The target was a nuclear transport factor 2 family protein from Sphingomonas.

Target sequence: MSTDANKAIVKRIFNAMAEGDRSAFGDALHPDFAWQATGSSSWSRRWEGLDTVRRDLFRPLFAQFDGQYRSHATRMIAEGDLVMVEVQGDVRTRRGGRYNNQYCYICRFAGGQMIELIEYMDTALIDRELGTYEEALATVKA

Starting binder: DLFASLSPSERNAARNRMFNQLERQYDLFMRLSSEGRRALEEMAADGANAPAAEELYRLLSEYEREFEQYYQEAMDALDELAEEENQ

Predicted complex (target, then binder):
Amino acid sequence: MSTDANKAIVKRIFNAMAEGDRSAFGDALHPDFAWQATGSSSWSRRWEGLDTVRRDLFRPLFAQFDGQYRSHATRMIAEGDLVMVEVQGDVRTRRGGRYNNQYCYICRFAGGQMIELIEYMDTALIDRELGTYEEALATVKA
Amino acid sequence: DLFASLSPSERNAARNRMFNQLERQYDLFMRLSSEGRRALEEMAADGANAPAAEELYRLLSEYEREFEQYYQEAMDALDELAEEENQ
């Protein structure tokens, strides 16, 4: 898959995310997909495999939100099998706050599917608005 | 059992479609629930409608708990299928 085709996939993902629709993202993921959150928060770790990412990241993360998560791309560049996208998110949280992080995602593609996403973000905002990853896991283990 | 007759690749694809559908249901419910709570809180602040708003808010909260339980049980079942496939 060409660099331009990969960039178009990411553009479609974030056009849908701007309307709160994450289905285009889910459809683009390779079965071996890995998500890495950088930094030094309790959320800063690597999840490997799409099943693991859904169970151990998406489910506990989205459980913290009060309403539909929206995000939009502000800038995007691509080279080779990589697409880098700057993203602004926004959602209210069940804790009563607002989680409006600014991200830089480095998305790696294989065969037209996203196989890796490396997330750079404000970890101070994560700690303040989402609490710990362990607390988030506890909310979905009931 | 139709699921058992599928290849590993076909089972992965079917499971991914089920996750996508369940995630869409969750996101839609959370949007409607959030907008509903906001509307009811605005009604409650208008004193003439406050008793009706309080009753509807209680009903919405009950539906939220029931949907949450359904969602968690469905996600647990899909996660179990994924674990069985990956062992």

All structures and binding changes described here were predicted by computer, not measured in the lab.

## Variant 1: Asp27→Gln/Asp79→His/Ala82→Leu

The first parent, meaning the best design so far, was the starting binder. Its Asp27 (helix 1) and Asp79 (helix 2) formed salt bridges with target Arg22 and Arg59, respectively, while Ala82 lay against target Asp51. In silico, the variant's affinity declined. Gln27 and His79 still touched the target but made neither bridge, and Leu82 only grazed Asp51. Lost charge pairing probably mattered, though no substitution was isolated.

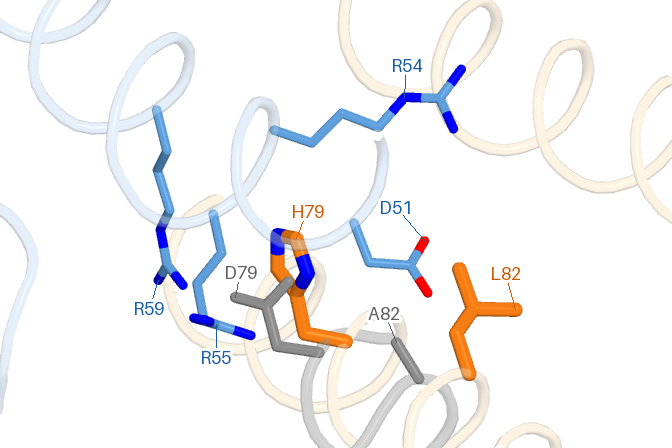
Asp79→His and Ala82→Leu near target Asp51, Arg54, Arg55 and Arg59, with old side chains gray, new ones orange and target residues blue. Here and below, any dashes link polar atoms that lie close in one sampled model; only those that persist from model to model count as bonds in the text.

## Variant 2: Glu23→Gln

Binder Glu23, in helix 1, rested on target Arg22 and paired with target Arg54. Predicted binding trailed the parent's. The neutral Gln23 hydrogen-bonded to Arg22 but gave up the Arg54 bridge, and binder Asn86 lost its bond to target Asp51. Which change mattered was unclear.

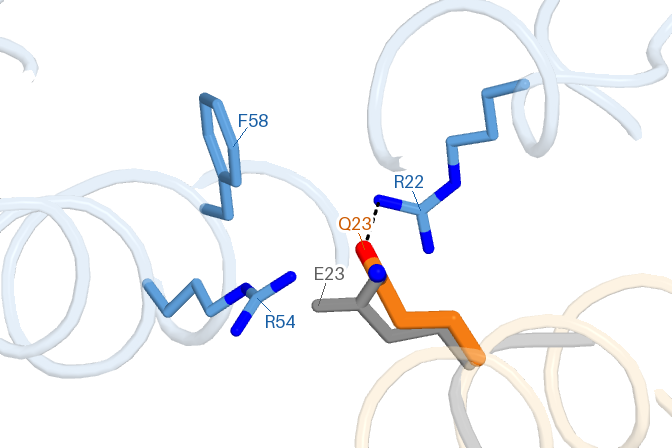
Glu23→Gln with target Arg22, Arg54 and Phe58.

## Variant 3: Arg24→Pro/Asp76→Glu/Glu83→Asp

Binder Arg24 hydrogen-bonded to target Ser23, while Asp76 and Glu83 paired with target Arg59 and Arg55. Modelled target engagement fell sharply. All of these bonds disappeared. Both acids kept their charge, suggesting that reach mattered too, but proline may also have distorted helix 1.

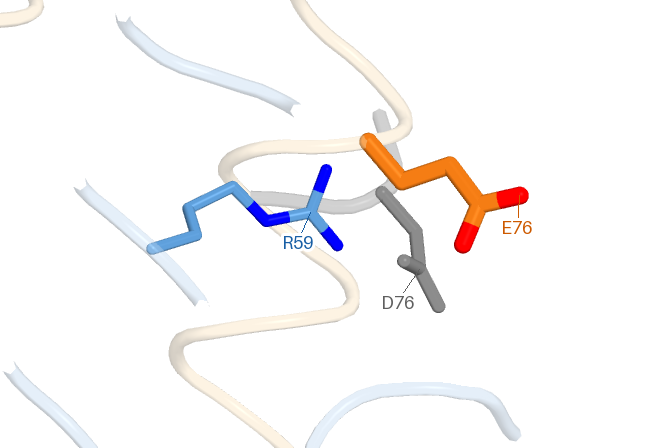
Asp76→Glu with target Arg59.

## Variant 4: Glu68→Lys

Binder Glu68, in helix 2, formed a salt bridge with Arg94 in a target loop. The model suggested that reversing this charge would leave binding about the same, so the parent stayed. Lys68 put a positive charge near Arg94, while binder Ser34 gained contact with target Asp66. The bridge was apparently dispensable, or its loss was offset.

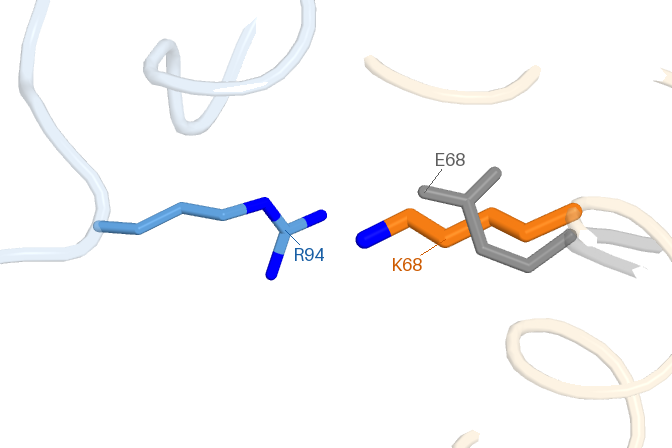
Glu68→Lys with target Arg94.

## Variant 5: Asp76→Pro

Binder Asp76 reached from helix 2 to pair with target Arg59. The substitution was predicted to be a large setback. Pro76 scarcely met Arg59. Proline lacks both the charge and the backbone NH that a helix uses for hydrogen bonding, so either loss could have been responsible.

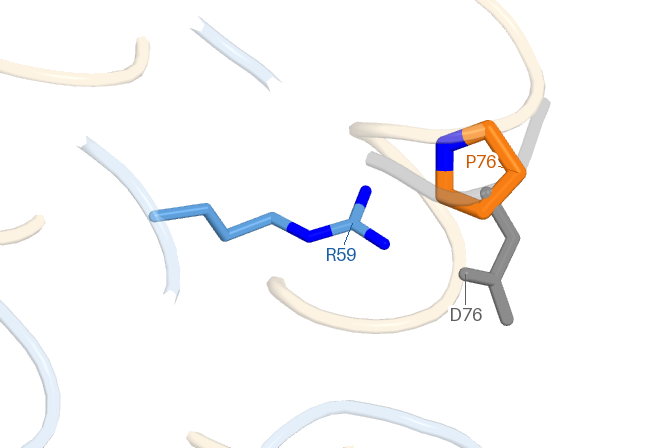
Asp76→Pro with target Arg59.

## Variant 6: Glu23→Asn

Binder Glu23, which contacted target Arg22 and Arg54, was this time replaced by a shorter amide. In silico, affinity was on par with the parent's, and the parent was kept. Asn23 still lay against Arg22, and binder Asn20 and Ser34 gained contacts with target Ser23 and Asp66. Since asparagine also gave up the Arg54 bridge, that loss alone could not explain the glutamine result.

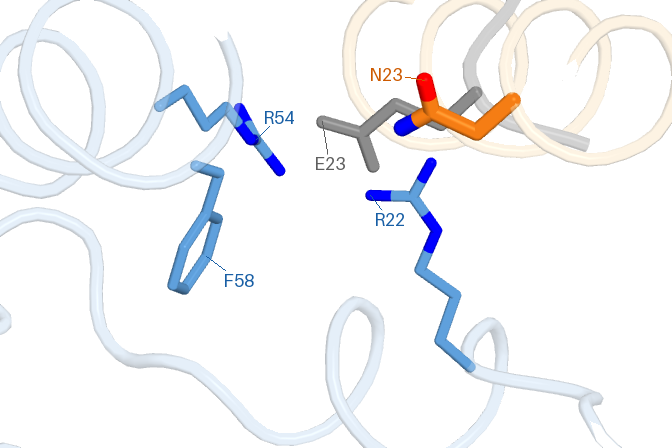
Glu23→Asn with target Arg22, Arg54 and Phe58.

## Variant 7: Arg15→His/Met30→Tyr/Gln72→Met

Binder Arg15 paired with target Asp51, Met30 lay on target Asp66 and Gly67, and Gln72 hydrogen-bonded to target Arg59. Predicted binding fell far behind the parent's. The model could not place the variant reliably, so its contacts could not be interpreted. Disturbing several separate sites at once may have been too much.

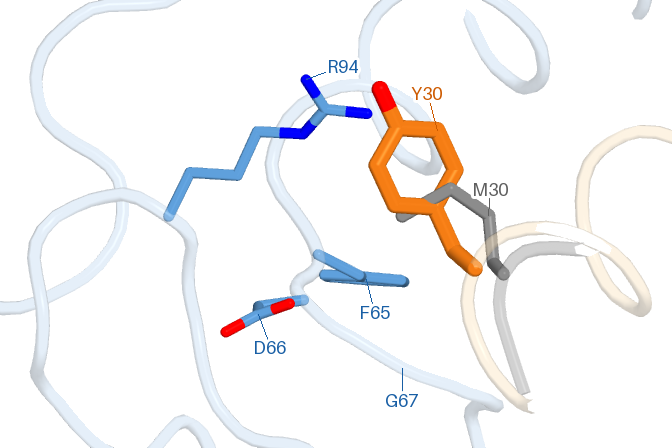
Met30→Tyr with target Phe65, Asp66, Gly67 and Arg94, the variant overlaid on the parent's pose.

## Variant 8: Met30→Tyr

Here only binder Met30, the helix 1 residue covering target Asp66 and Gly67, was changed. Computed engagement was reduced, though less than in variant 7. Tyr30 kept Gly67 but lost Asp66. A rigid ring probably followed this loop less well than flexible methionine.

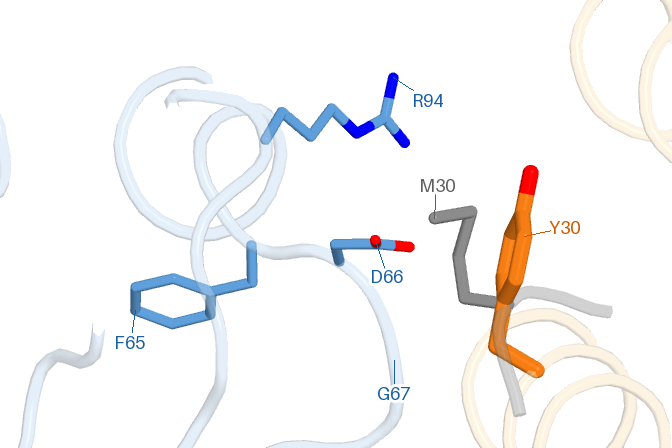
Met30→Tyr with target Phe65, Asp66, Gly67 and Arg94.

## Variant 9: Asn20→Gly

Binder Asn20, in helix 1, hydrogen-bonded to target Asp27 and Arg54. The prediction was that glycine would severely compromise binding. Gly20 made neither bond. An amide can both donate to an acid and accept from an arginine, which probably suited this spot; glycine also tends to destabilize helices.

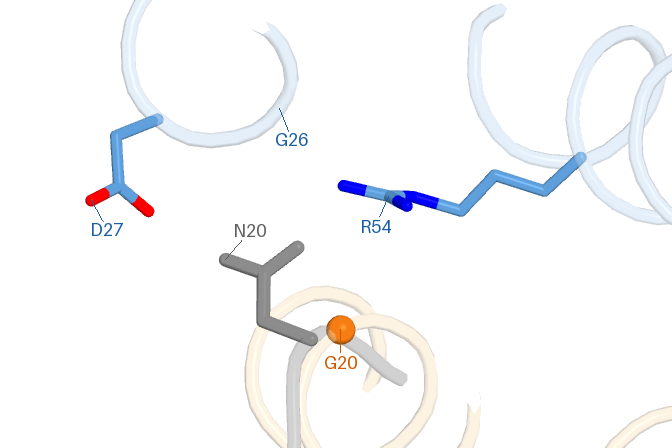
Asn20→Gly with target Gly26, Asp27 and Arg54.

## Variant 10: Met75→Gln

Binder Met75, in helix 2, packed against target Arg59. The model rated the substitution a setback. Gln75 hydrogen-bonded to Arg59, but binder Gln72 lost its own bonds to that residue. A polar group here may have competed with its neighbor, whereas a nonpolar one could simply cover the arginine.

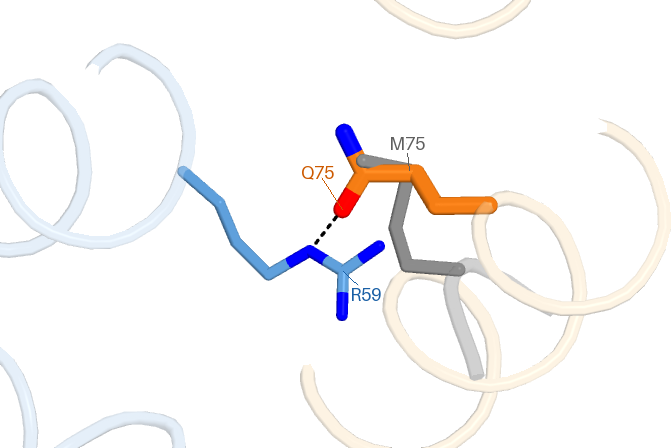
Met75→Gln with target Arg59.

## Variant 11: Arg15→Tyr

Binder Arg15, in helix 1, formed a salt bridge with target Asp51. In silico, affinity declined steeply. Tyr15 found no lasting partner. Aspartate offers little to an aromatic ring, and this isolated substitution suggested that a long, positive side chain was important here.

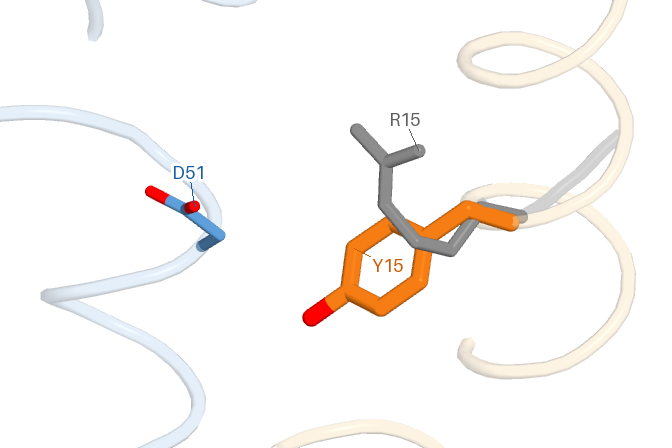
Arg15→Tyr with target Asp51.

## Variant 12: Arg17→Lys/Arg24→Gln/Met75→Phe

Binder Arg17 had no regular target contact, Arg24 hydrogen-bonded to target Ser23, and Met75 lay against target Arg59. Predicted binding surpassed the parent's, and this variant became the new parent. Lys17 remained unengaged, Gln24 kept only packing with Ser23, and Phe75 spread across target Arg54, Arg55 and Arg59. Aromatic rings pack well against arginines, and removing Arg24 may have eased repulsion from this positive surface, but the contributions were not separated.

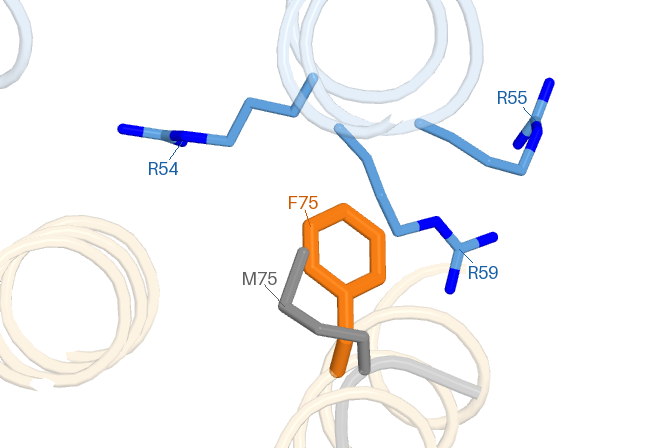
Met75→Phe with target Arg54, Arg55 and Arg59.

## Variant 13: Asn16→Gln

In the new parent, Asn16 of helix 1 hydrogen-bonded to target Arg54 and the backbone of target Gly26. Modelled engagement improved, and the substitution was carried forward. Gln16 kept Arg54 and exchanged Gly26 for a hydrogen bond to target Asp51 and packing against target Leu50. The extra methylene probably gave the amide the reach it needed. Binder Phe75 meanwhile lost Arg54 and Arg55, so its broad footprint was apparently not essential.

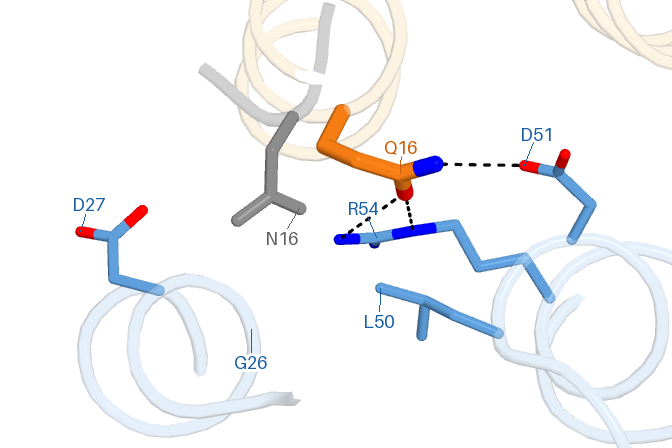
Asn16→Gln with target Gly26, Asp27, Leu50, Asp51 and Arg54.

## Variant 14: Arg15→Ile/Tyr26→Phe/Gln72→Ile

Binder Arg15 paired with target Asp51, Tyr26 touched target Ala63 and hydrogen-bonded to Arg94, and Gln72 bonded to target Arg59 and touched Val140. The model indicated that these substitutions would compromise binding. Phe26 packed against target Phe62 and Ala63, but the polar bonds vanished, as did the bridge from binder Asp76 to Arg59. Nonpolar side chains seemingly could not replace them, although the cost could not be apportioned.

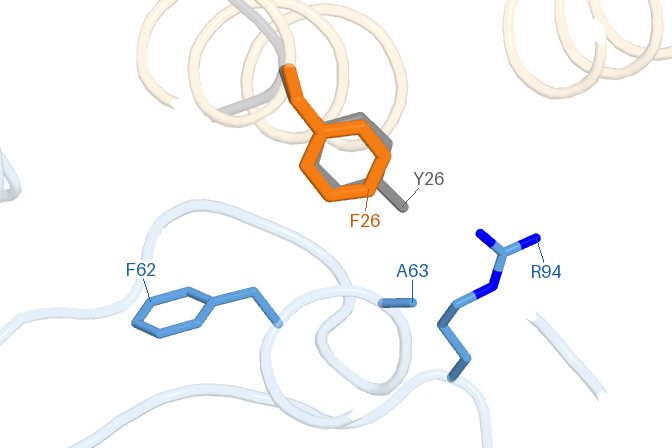
Tyr26→Phe with target Phe62, Ala63 and Arg94.

## Variant 15: Phe19→Tyr/Met30→Phe/Phe75→His

Binder Phe19 lay on target Arg54, Met30 on target Phe65, Gly67 and Arg94, and Phe75 on target Arg59. Together, the substitutions were a predicted setback. Tyr19 and His75 kept their partners, but Phe30 lost Phe65, and binder Ser34 let go of target Asp66. This echoed the earlier ring at position 30 and the polar residue at 75, without isolating either.

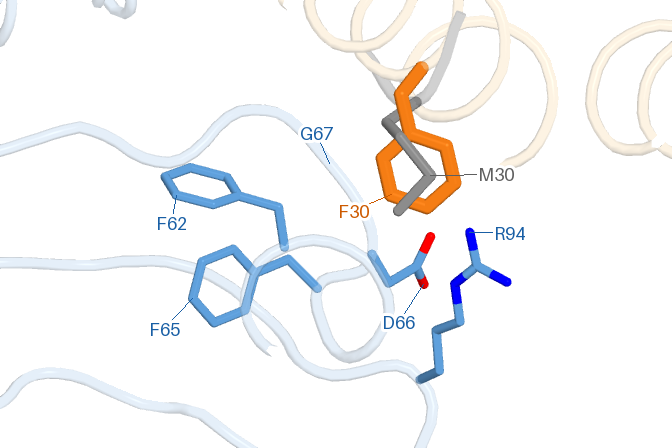
Met30→Phe with target Phe62, Phe65, Asp66, Gly67 and Arg94.

## Variant 16: Met30→Phe/Phe75→Thr/Ala82→Pro

Binder Met30 covered target Phe65, Gly67 and Arg94, Phe75 met target Arg59, and Ala82 touched target Asp51. In silico, affinity dropped far below the parent's, and no trustworthy binding arrangement emerged. Threonine and proline both suit helices poorly and may have weakened helix 2, but there were no reliable contacts to support an explanation.

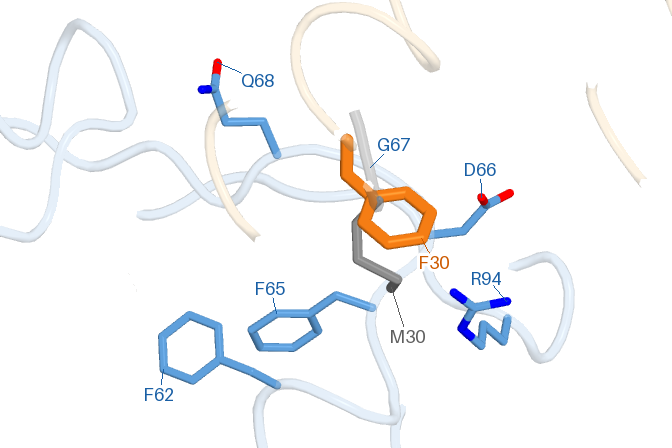
Met30→Phe with target Phe62, Phe65, Asp66, Gly67, Gln68 and Arg94.

## The resulting design and the target's preferences

The best design was variant 13, carrying Asn16→Gln/Arg17→Lys/Arg24→Gln/Met75→Phe. It was predicted to bind far better than the starting binder, with a confidently modelled interface.

Final binder: DLFASLSPSERNAARQKMFNQLEQQYDLFMRLSSEGRRALEEMAADGANAPAAEELYRLLSEYEREFEQYYQEAFDALDELAEEENQ

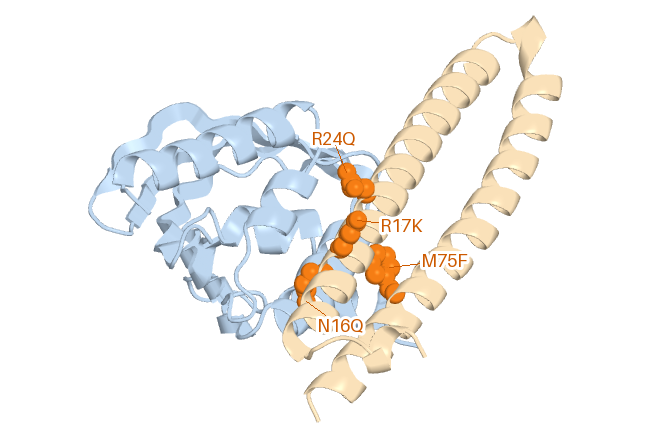
The final complex, with the target pale blue, the binder pale orange and side chains that differ from the start as orange spheres.

The predictions favored a polar network around target Asp27, Asp51 and Arg54, served from binder helix 1 by arginine at 15, glutamine at 16 and asparagine at 20. Single substitutions supported each of these choices. Along helix 2, they favored meeting target Arg55 and Arg59 with a nonpolar side chain at 75, phenylalanine in the best design, surrounded by Gln72, Asp76, Asp79 and Glu83. Much of that evidence came from combined substitutions and was less certain.

Against the target loop around Gly67, flexible methionine at binder position 30 was preferred to an aromatic ring. Not every salt bridge counted equally: binder position 68 tolerated lysine, and 23 tolerated asparagine, though not glutamine. The predictions argued against proline or glycine at helical contact positions, polar residues at 75, and trading well-placed charges or amides for nonpolar bulk.